# Nanobody replacements at the surface of a MaoC family dehydratase

The target was the MaoC family dehydratase from *Natronorubrum halophilum*.

Target sequence: MSTHSQRRGDRYFEDVELGEERTVTDARTITEADIVNYAGVSGDFGDIHVSEEAAKNTAFGRRIAPGNMVHAIAETIGINWAVEAFSYGHDTIRFVNPVFIGDTITVHTEVTDVAEYNEEFGRIVNTYTVTNQRDETVLVDDHILLVKRRTANE

Starting nanobody, numbered sequentially along its chain: QVQLVESGGGLVQAGGSLRLSCAASGNIGSISAMGWYRQTPGSQRELVATILSVDGKWAGNTNYVDSVKGRFTISGDNAKNTVYLQMSSLKPEDTAVYYCNLSTVDSTTSEYYEYWGQGTQVTVSS

The predicted pose of the binder on its target:
Amino acid sequence: MSTHSQRRGDRYFEDVELGEERTVTDARTITEADIVNYAGVSGDFGDIHVSEEAAKNTAFGRRIAPGNMVHAIAETIGINWAVEAFSYGHDTIRFVNPVFIGDTITVHTEVTDVAEYNEEFGRIVNTYTVTNQRDETVLVDDHILLVKRRTANE
Amino acid sequence: QVQLVESGGGLVQAGGSLRLSCAASGNIGSISAMGWYRQTPGSQRELVATILSVDGKWAGNTNYVDSVKGRFTISGDNAKNTVYLQMSSLKPEDTAVYYCNLSTVDSTTSEYYEYWGQGTQVTVSS
């Protein structure tokens, strides 16, 4: 029995197709608790995120979620599960609209690149497009994954 | 840095109209909101109207203080990086210095910034 639980799928690099897409509609509502817990982990206690009185004096008018918090949440929603995969990095992360407490996000994933990497792993790019309940894009992320190849005789 | 330049203020008779402009220059963050505030001597600055940037355009949600609803309209011109406040049915109590504000979050550092214009005087005579 594993001492921790990780989600794993049954897919290898060869099973991932360019242009493959997945949508998790209304996947997660962003809450005040999320922002407070993120502040505790990250150290980001910026007034725009944690002080309603300070935030309402800004042109935003209310607290906004930290961009990196929304990114972390969206990535876990959008990722393709595989036998073994590692996050290699990101080419682009763009925070394009504010996310407010109470917003519900939808995560759209498209495989936008598939390439050889080495004998053990292939390289894919997942492009995540995150929208809110008003159909506005709030975040775009190009996530580079190294996905285990199906071991074969060559 | 960002600089904000207001224009369009002046003297107008009650019932008249003015259009204020706020032109932004410099590197504006991708998550931003612009607002108009006003202030009379001896009072705190009051939020008048706001507009959010949505998908890189000044076309997002707008909000207004109750005293100007139905009379003032905030809008944007993305090509000129300019936000407007169209003021109609002006009243003497609208007399104030009007300030443009840009609130933004830097997409790289996640740091919050505020920028203010120098202000433009609006005077509504009875």

All structures and changes in binding were predicted by computation, and none was checked by measurement.

## CDR2 and CDR3

Trial 1. When introduced into the starting design, the first template, V54→K and D55→R impaired predicted binding. In CDR2, V54 had rested against target E136, and D55 had hydrogen-bonded to target N97. The variant could not be placed reliably. Two long, positive side chains may have fitted poorly despite the nearby glutamate. Neither was kept.

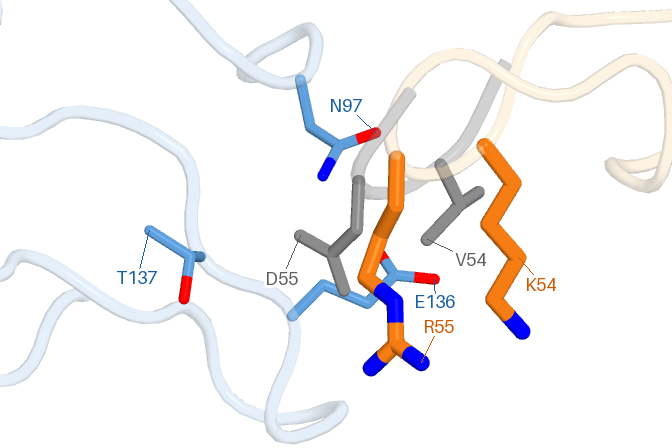
V54→K and D55→R near target N97, E136 and T137, with old side chains gray, new ones orange and target residues blue. These views use one predicted model apiece and draw its polar contacts as dashes; only those that persist from model to model count as bonds in the text.

Trial 2. For V105→Y in CDR3, the computed verdict was neutral. Valine had only grazed target F60 and I64. Tyrosine packed against both, reached target I48 and H49, and hydrogen-bonded to that histidine. Binder S107 also met target F95, and binder S110 bonded to target D44. The contacts did not explain why no gain followed, and the template stayed unchanged.

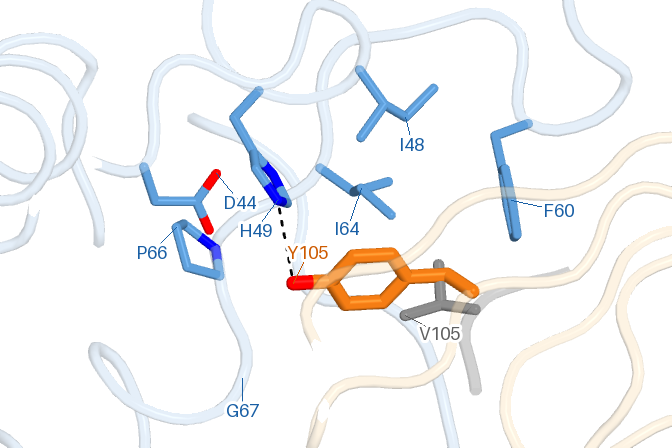
V105→Y among target I48, H49, F60 and I64.

Trial 3. The model suggested that V54→T, S107→G and Y112→F together raised affinity. T54 hydrogen-bonded to target N97. S107 had skimmed target R94 and F95, whereas G107 bonded backbone to backbone with target G67 and N68, perhaps because glycine let the loop bend closer. F112 retained the tyrosine's packing against target I48, T58 and F60, so the hydroxyl appeared dispensable.

Elsewhere, binder L52 gained contact with target P98, binder V105 with target I64, and the backbone of binder T108 with target N68. No single replacement could be credited, and all three entered the template.

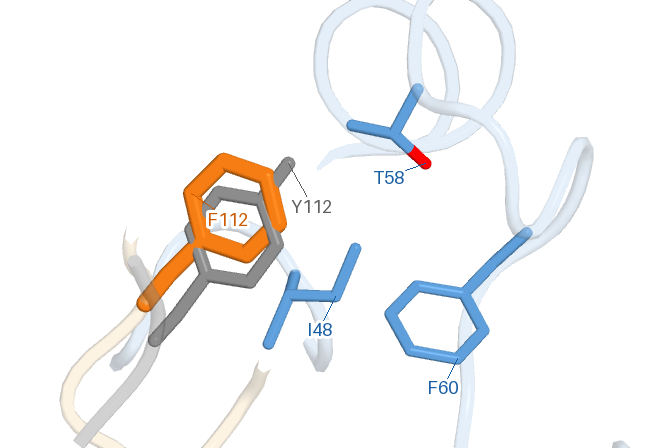
Y112→F beside target I48, T58 and F60.

Trial 4. The modeled complex suggested that S110→H loosened binding relative to the template. Serine had hydrogen-bonded to target D44 and H49, while histidine merely brushed target N68. Binder I31, V105 and G107 also lost contact with target N97, I64 and G67, respectively. The ring was probably too large for a polar site that suited a hydroxyl, and serine was retained.

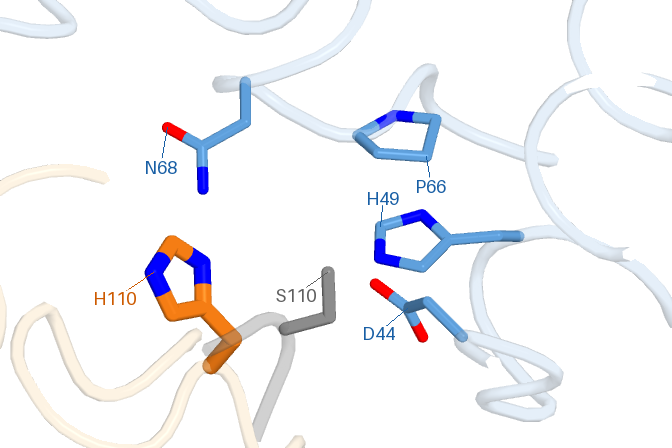
S110→H near target D44, H49 and N68.

## CDR1 and the neighboring loops

Trial 5. Introducing G35→L severely impaired predicted binding. Glycine had lain just within reach of target A59, and the variant had no dependable pose. Leucine may have crowded the approaching target loop or disturbed the nanobody's own packing. The template kept glycine.

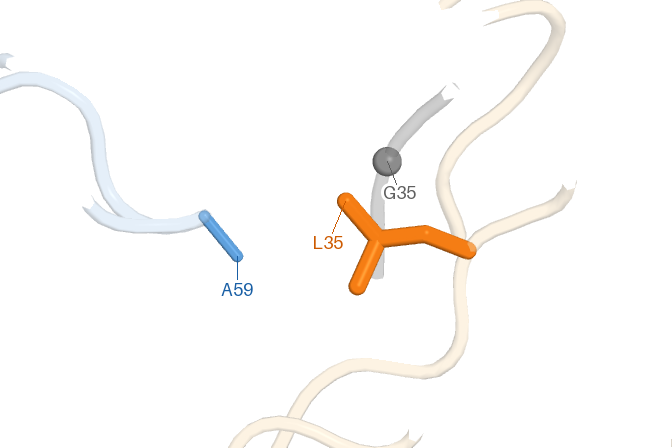
G35→L beside target A59.

Trial 6. S30→R, D55→S and G107→Y were assessed together, and the predicted verdict was a large loss. In the template, S30 had bonded to the backbone of target F95. D55 had made a backbone bond with target V96, as had G107 with target G67 and N68. No reliable complex emerged. Bulk at 30 or 107 could have obstructed these close approaches, but the causes were not separated and the set was dropped.

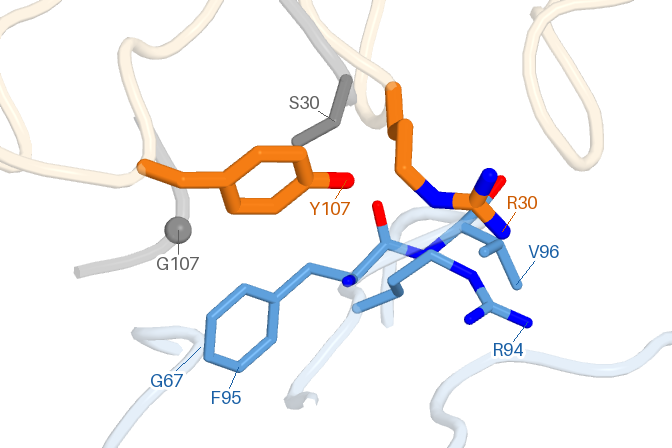
S30→R and G107→Y, laid onto the earlier design's pose, near target G67, R94, F95 and V96.

Trial 7. The model suggested that S32→E, D55→S and E114→M left affinity far lower. S32 had lightly touched target F60, E114 had grazed target N57 and T58, and D55 had bonded to target V96 through its backbone. The variant's placement was uncertain, and these modest side-chain roles did not explain the loss. D55→S had also appeared in trial 6, but was never tested alone. The template stood.

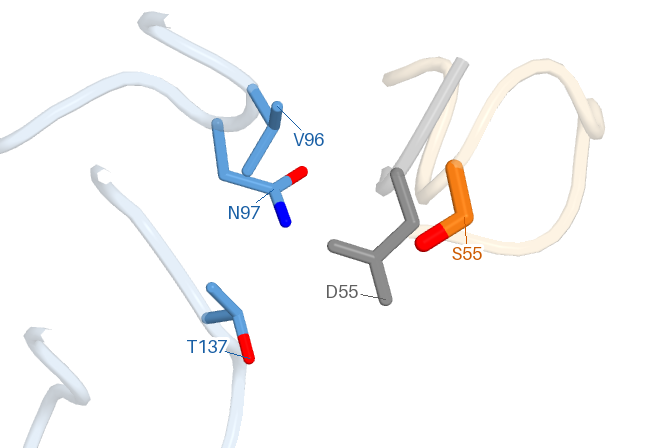
D55→S near target V96, N97 and T137.

Trial 8. In the modeled complex, S103→A and T108→E tightened binding relative to the template. A103 gave up serine's hydrogen bond to the backbone of target A59 but stayed against target F60. E108 preserved the backbone bond to target N68. A methyl group may have suited the aromatic neighbor better than a hydroxyl, although the contacts did not establish the source of the gain. Both replacements were carried forward.

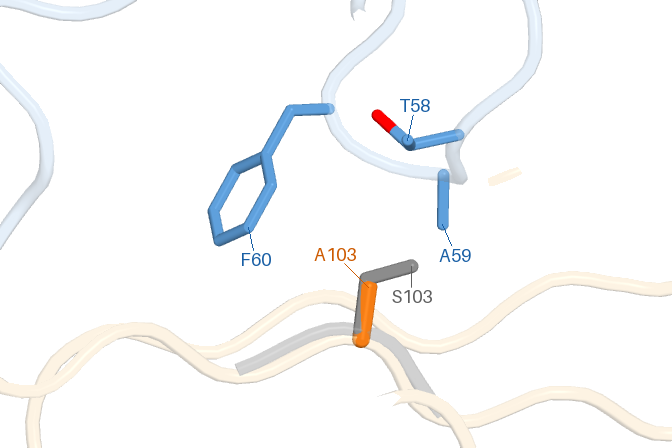
S103→A beside target T58, A59 and F60.

## Around target F60 and N97

Trial 9. When introduced together, S32→T, A33→L and S110→K greatly impaired predicted binding. S32 had been peripheral, but A33 had sat directly against target A59 and F60, and S110 had bonded to target D44 and H49. No trustworthy pose remained. Leucine might have overfilled the alanine's space, and lysine might have been too long for the serine's site despite the nearby negative charge. None was kept.

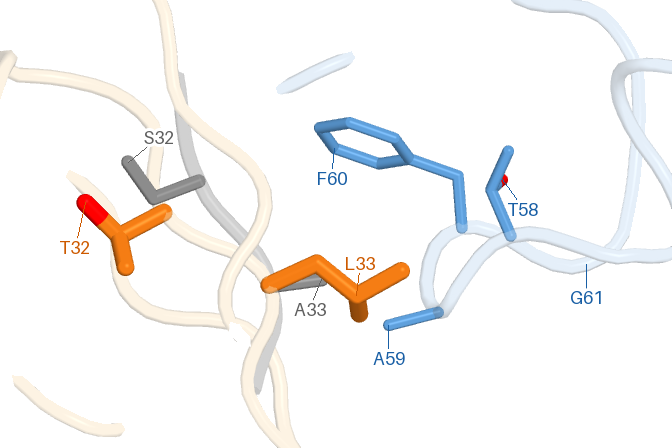
S32→T and A33→L, laid onto the earlier design's pose, near target T58, A59 and F60.

Trial 10. For S32→N, T54→V and E108→G, the computed verdict was little change. N32 grazed target F60, as serine had. V54 traded threonine's packing against target N97 for glancing contact with target N97 and E136, and binder D55 lost its backbone bond to target V96. G108 still bonded to target N68, an interaction that needed no side chain. These positions seemed to allow some variation, but the template was retained.

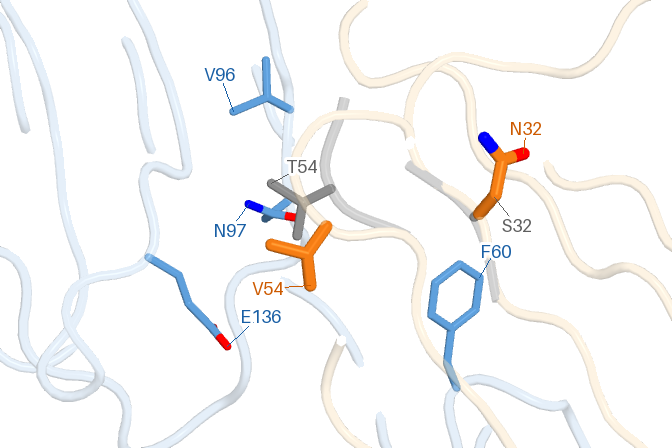
S32→N and T54→V near target F60, V96, N97 and E136.

Trial 11. The model suggested that S32→Y and S53→G left affinity much lower. Both serines had made only marginal contact, S32 with target F60 and S53 with target V96 and N97, so lost contacts offered little explanation. The variant could not be positioned with confidence. A bulky ring in CDR1 or a more flexible CDR2 might have altered the loop shapes, and the pair was discarded.

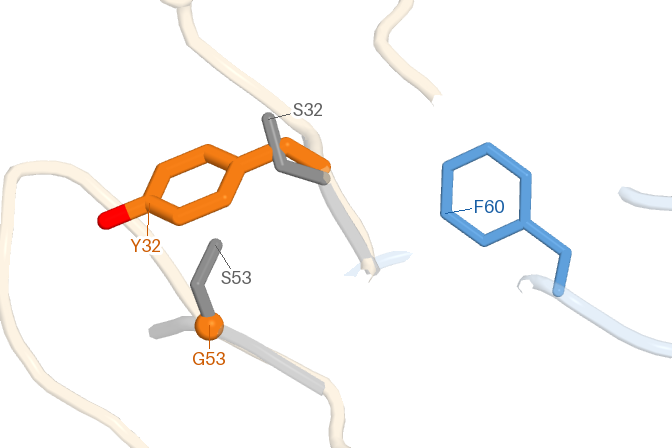
S32→Y and S53→G with target F60.

Trial 12. Modeling suggested that A33→L, G107→E and S110→G loosened binding sharply relative to the template. The original residues had supplied packing against target A59 and F60, backbone bonds to target G67 and N68, and hydrogen bonds to target D44 and H49, respectively. No convincing complex formed. Added bulk at 33, restricted backbone angles at 107 or the missing hydroxyl at 110 could each have contributed. The template stayed as it was.

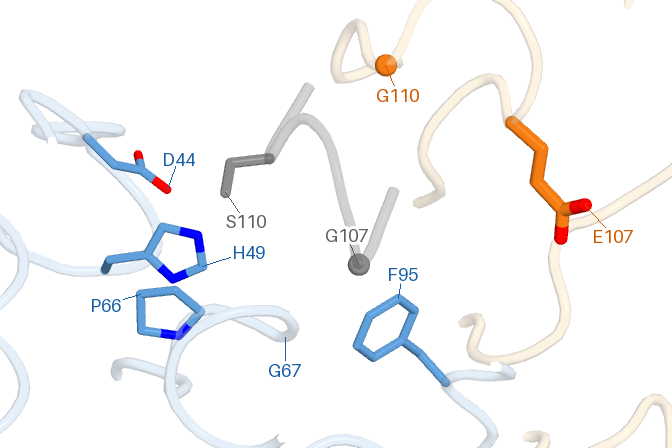
G107→E and S110→G, laid onto the earlier design's pose, near target D44, H49, G67 and F95.

Trial 13. Introducing S32→L, T54→S and V105→I strongly impaired predicted binding. V105 had nestled against target I48, F60 and I64, T54 had met target N97, and S32 had brushed target F60. Without a reliable pose, the larger change at 32 could not be distinguished from the two conservative replacements as the cause. All were dropped.

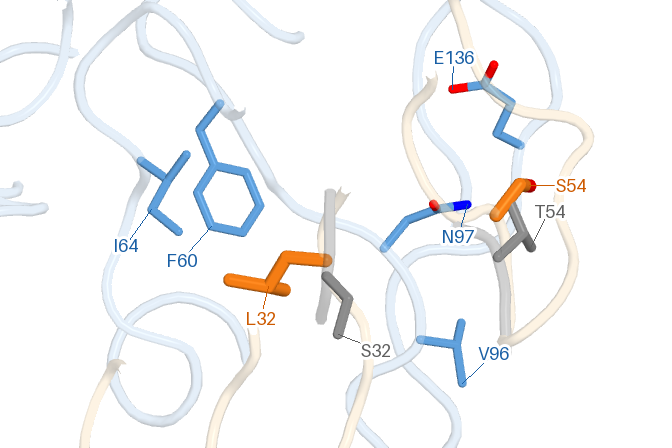
S32→L and T54→S, laid onto the earlier design's pose, near target F60, I64, N97 and E136.

## Around target H49, A59 and F60

Trial 14. V105→Y was assessed on the current template, and the predicted verdict was a gain. Tyrosine kept valine's contacts with target F60 and I64, exchanged target I48 for H49, and hydrogen-bonded to target H49 and the backbone of target G67. Binder G107 lost its own bond to that glycine, while binder I31 and E108 gained packing against target V96 and F95, respectively.

The same replacement had been neutral in trial 2, so the intervening changes may have positioned CDR3 to make better use of the ring and its hydroxyl. Y105 entered the template.

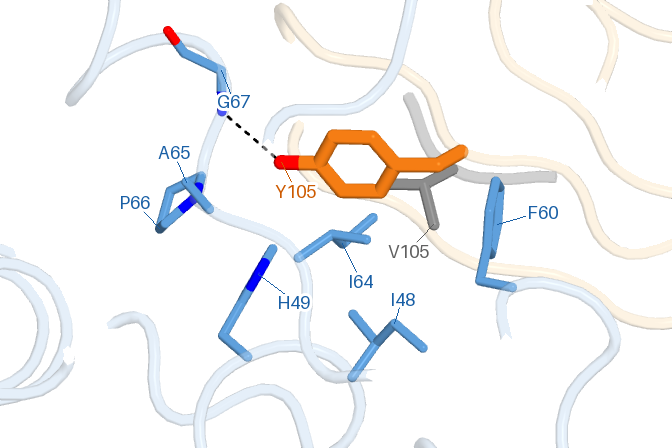
V105→Y among target I48, H49, F60, I64 and G67.

Trial 15. The model suggested that Y105→Q left affinity far below the template's. Tyrosine had combined hydrogen bonds with packing against target H49, F60 and I64, whereas glutamine gave no settled pose. Because glutamine can form hydrogen bonds and nonpolar valine had been tolerated, the loss of hydrophobic surface was a plausible cause. Tyrosine stayed.

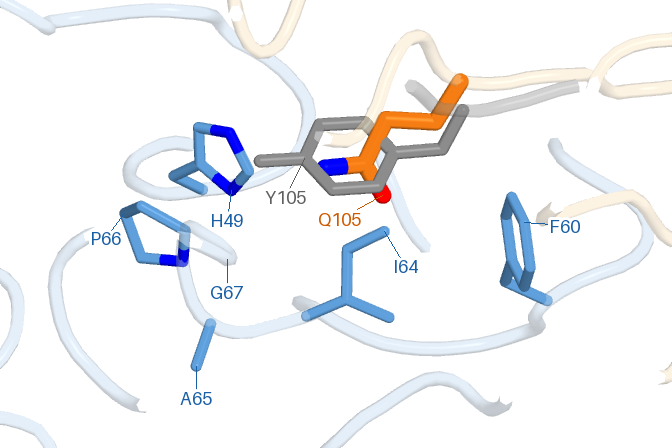
Y105→Q near target H49, F60, I64 and G67.

Trial 16. Modeling suggested that A33→K greatly loosened binding relative to the template. Alanine had fitted against target A59 and F60, and the lysine variant could not be placed reliably. A long, charged side chain probably suited this close, nonpolar contact poorly, consistent with the losses in both sets containing A33→L. Alanine was retained.

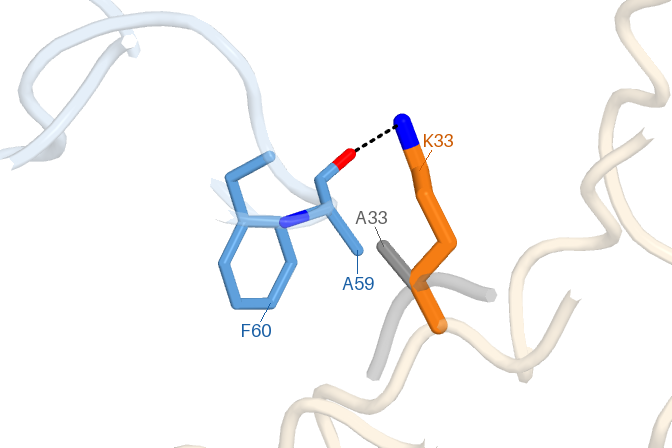
A33→K beside target A59 and F60.

## The whole interface

The best design came from trial 14 and carried V54→T, S103→A, V105→Y, S107→G, T108→E and Y112→F. Its predicted binding was far better than the starting nanobody's, and its interface was modeled with confidence.

Final sequence: QVQLVESGGGLVQAGGSLRLSCAASGNIGSISAMGWYRQTPGSQRELVATILSTDGKWAGNTNYVDSVKGRFTISGDNAKNTVYLQMSSLKPEDTAVYYCNLATYDGETSEFYEYWGQGTQVTVSS

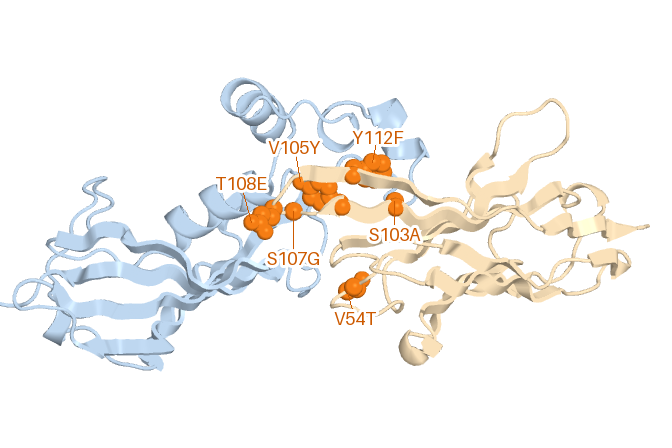
The final complex, with the target pale blue, the binder pale orange and side chains that differ from the start as orange spheres.

The predictions favored a largely nonpolar surround for target F60, formed by binder I31, A33, L52, A103, Y105 and F112. Within it, they favored alanine at 33 and, given the other retained changes, tyrosine at 105 for both packing and hydrogen bonding. Alanine at 103 and phenylalanine at 112 were supported only as parts of combinations.

Around this center, they favored small polar side chains: S110 for target D44 and H49, and S30 for the backbone of target F95. G107 and the backbone at 108 engaged target N68. From the framework, Y37 bonded to the backbone of target N57 and A59, and N61 bonded to target E136.

Binder positions 54 and 108 allowed some variation. The predictions argued most directly against lysine at 33, leucine at 35, glutamine at 105 and histidine at 110. Evidence from combinations also discouraged leucine at 33, large side chains at 107 and paired positive charges at 54 and 55.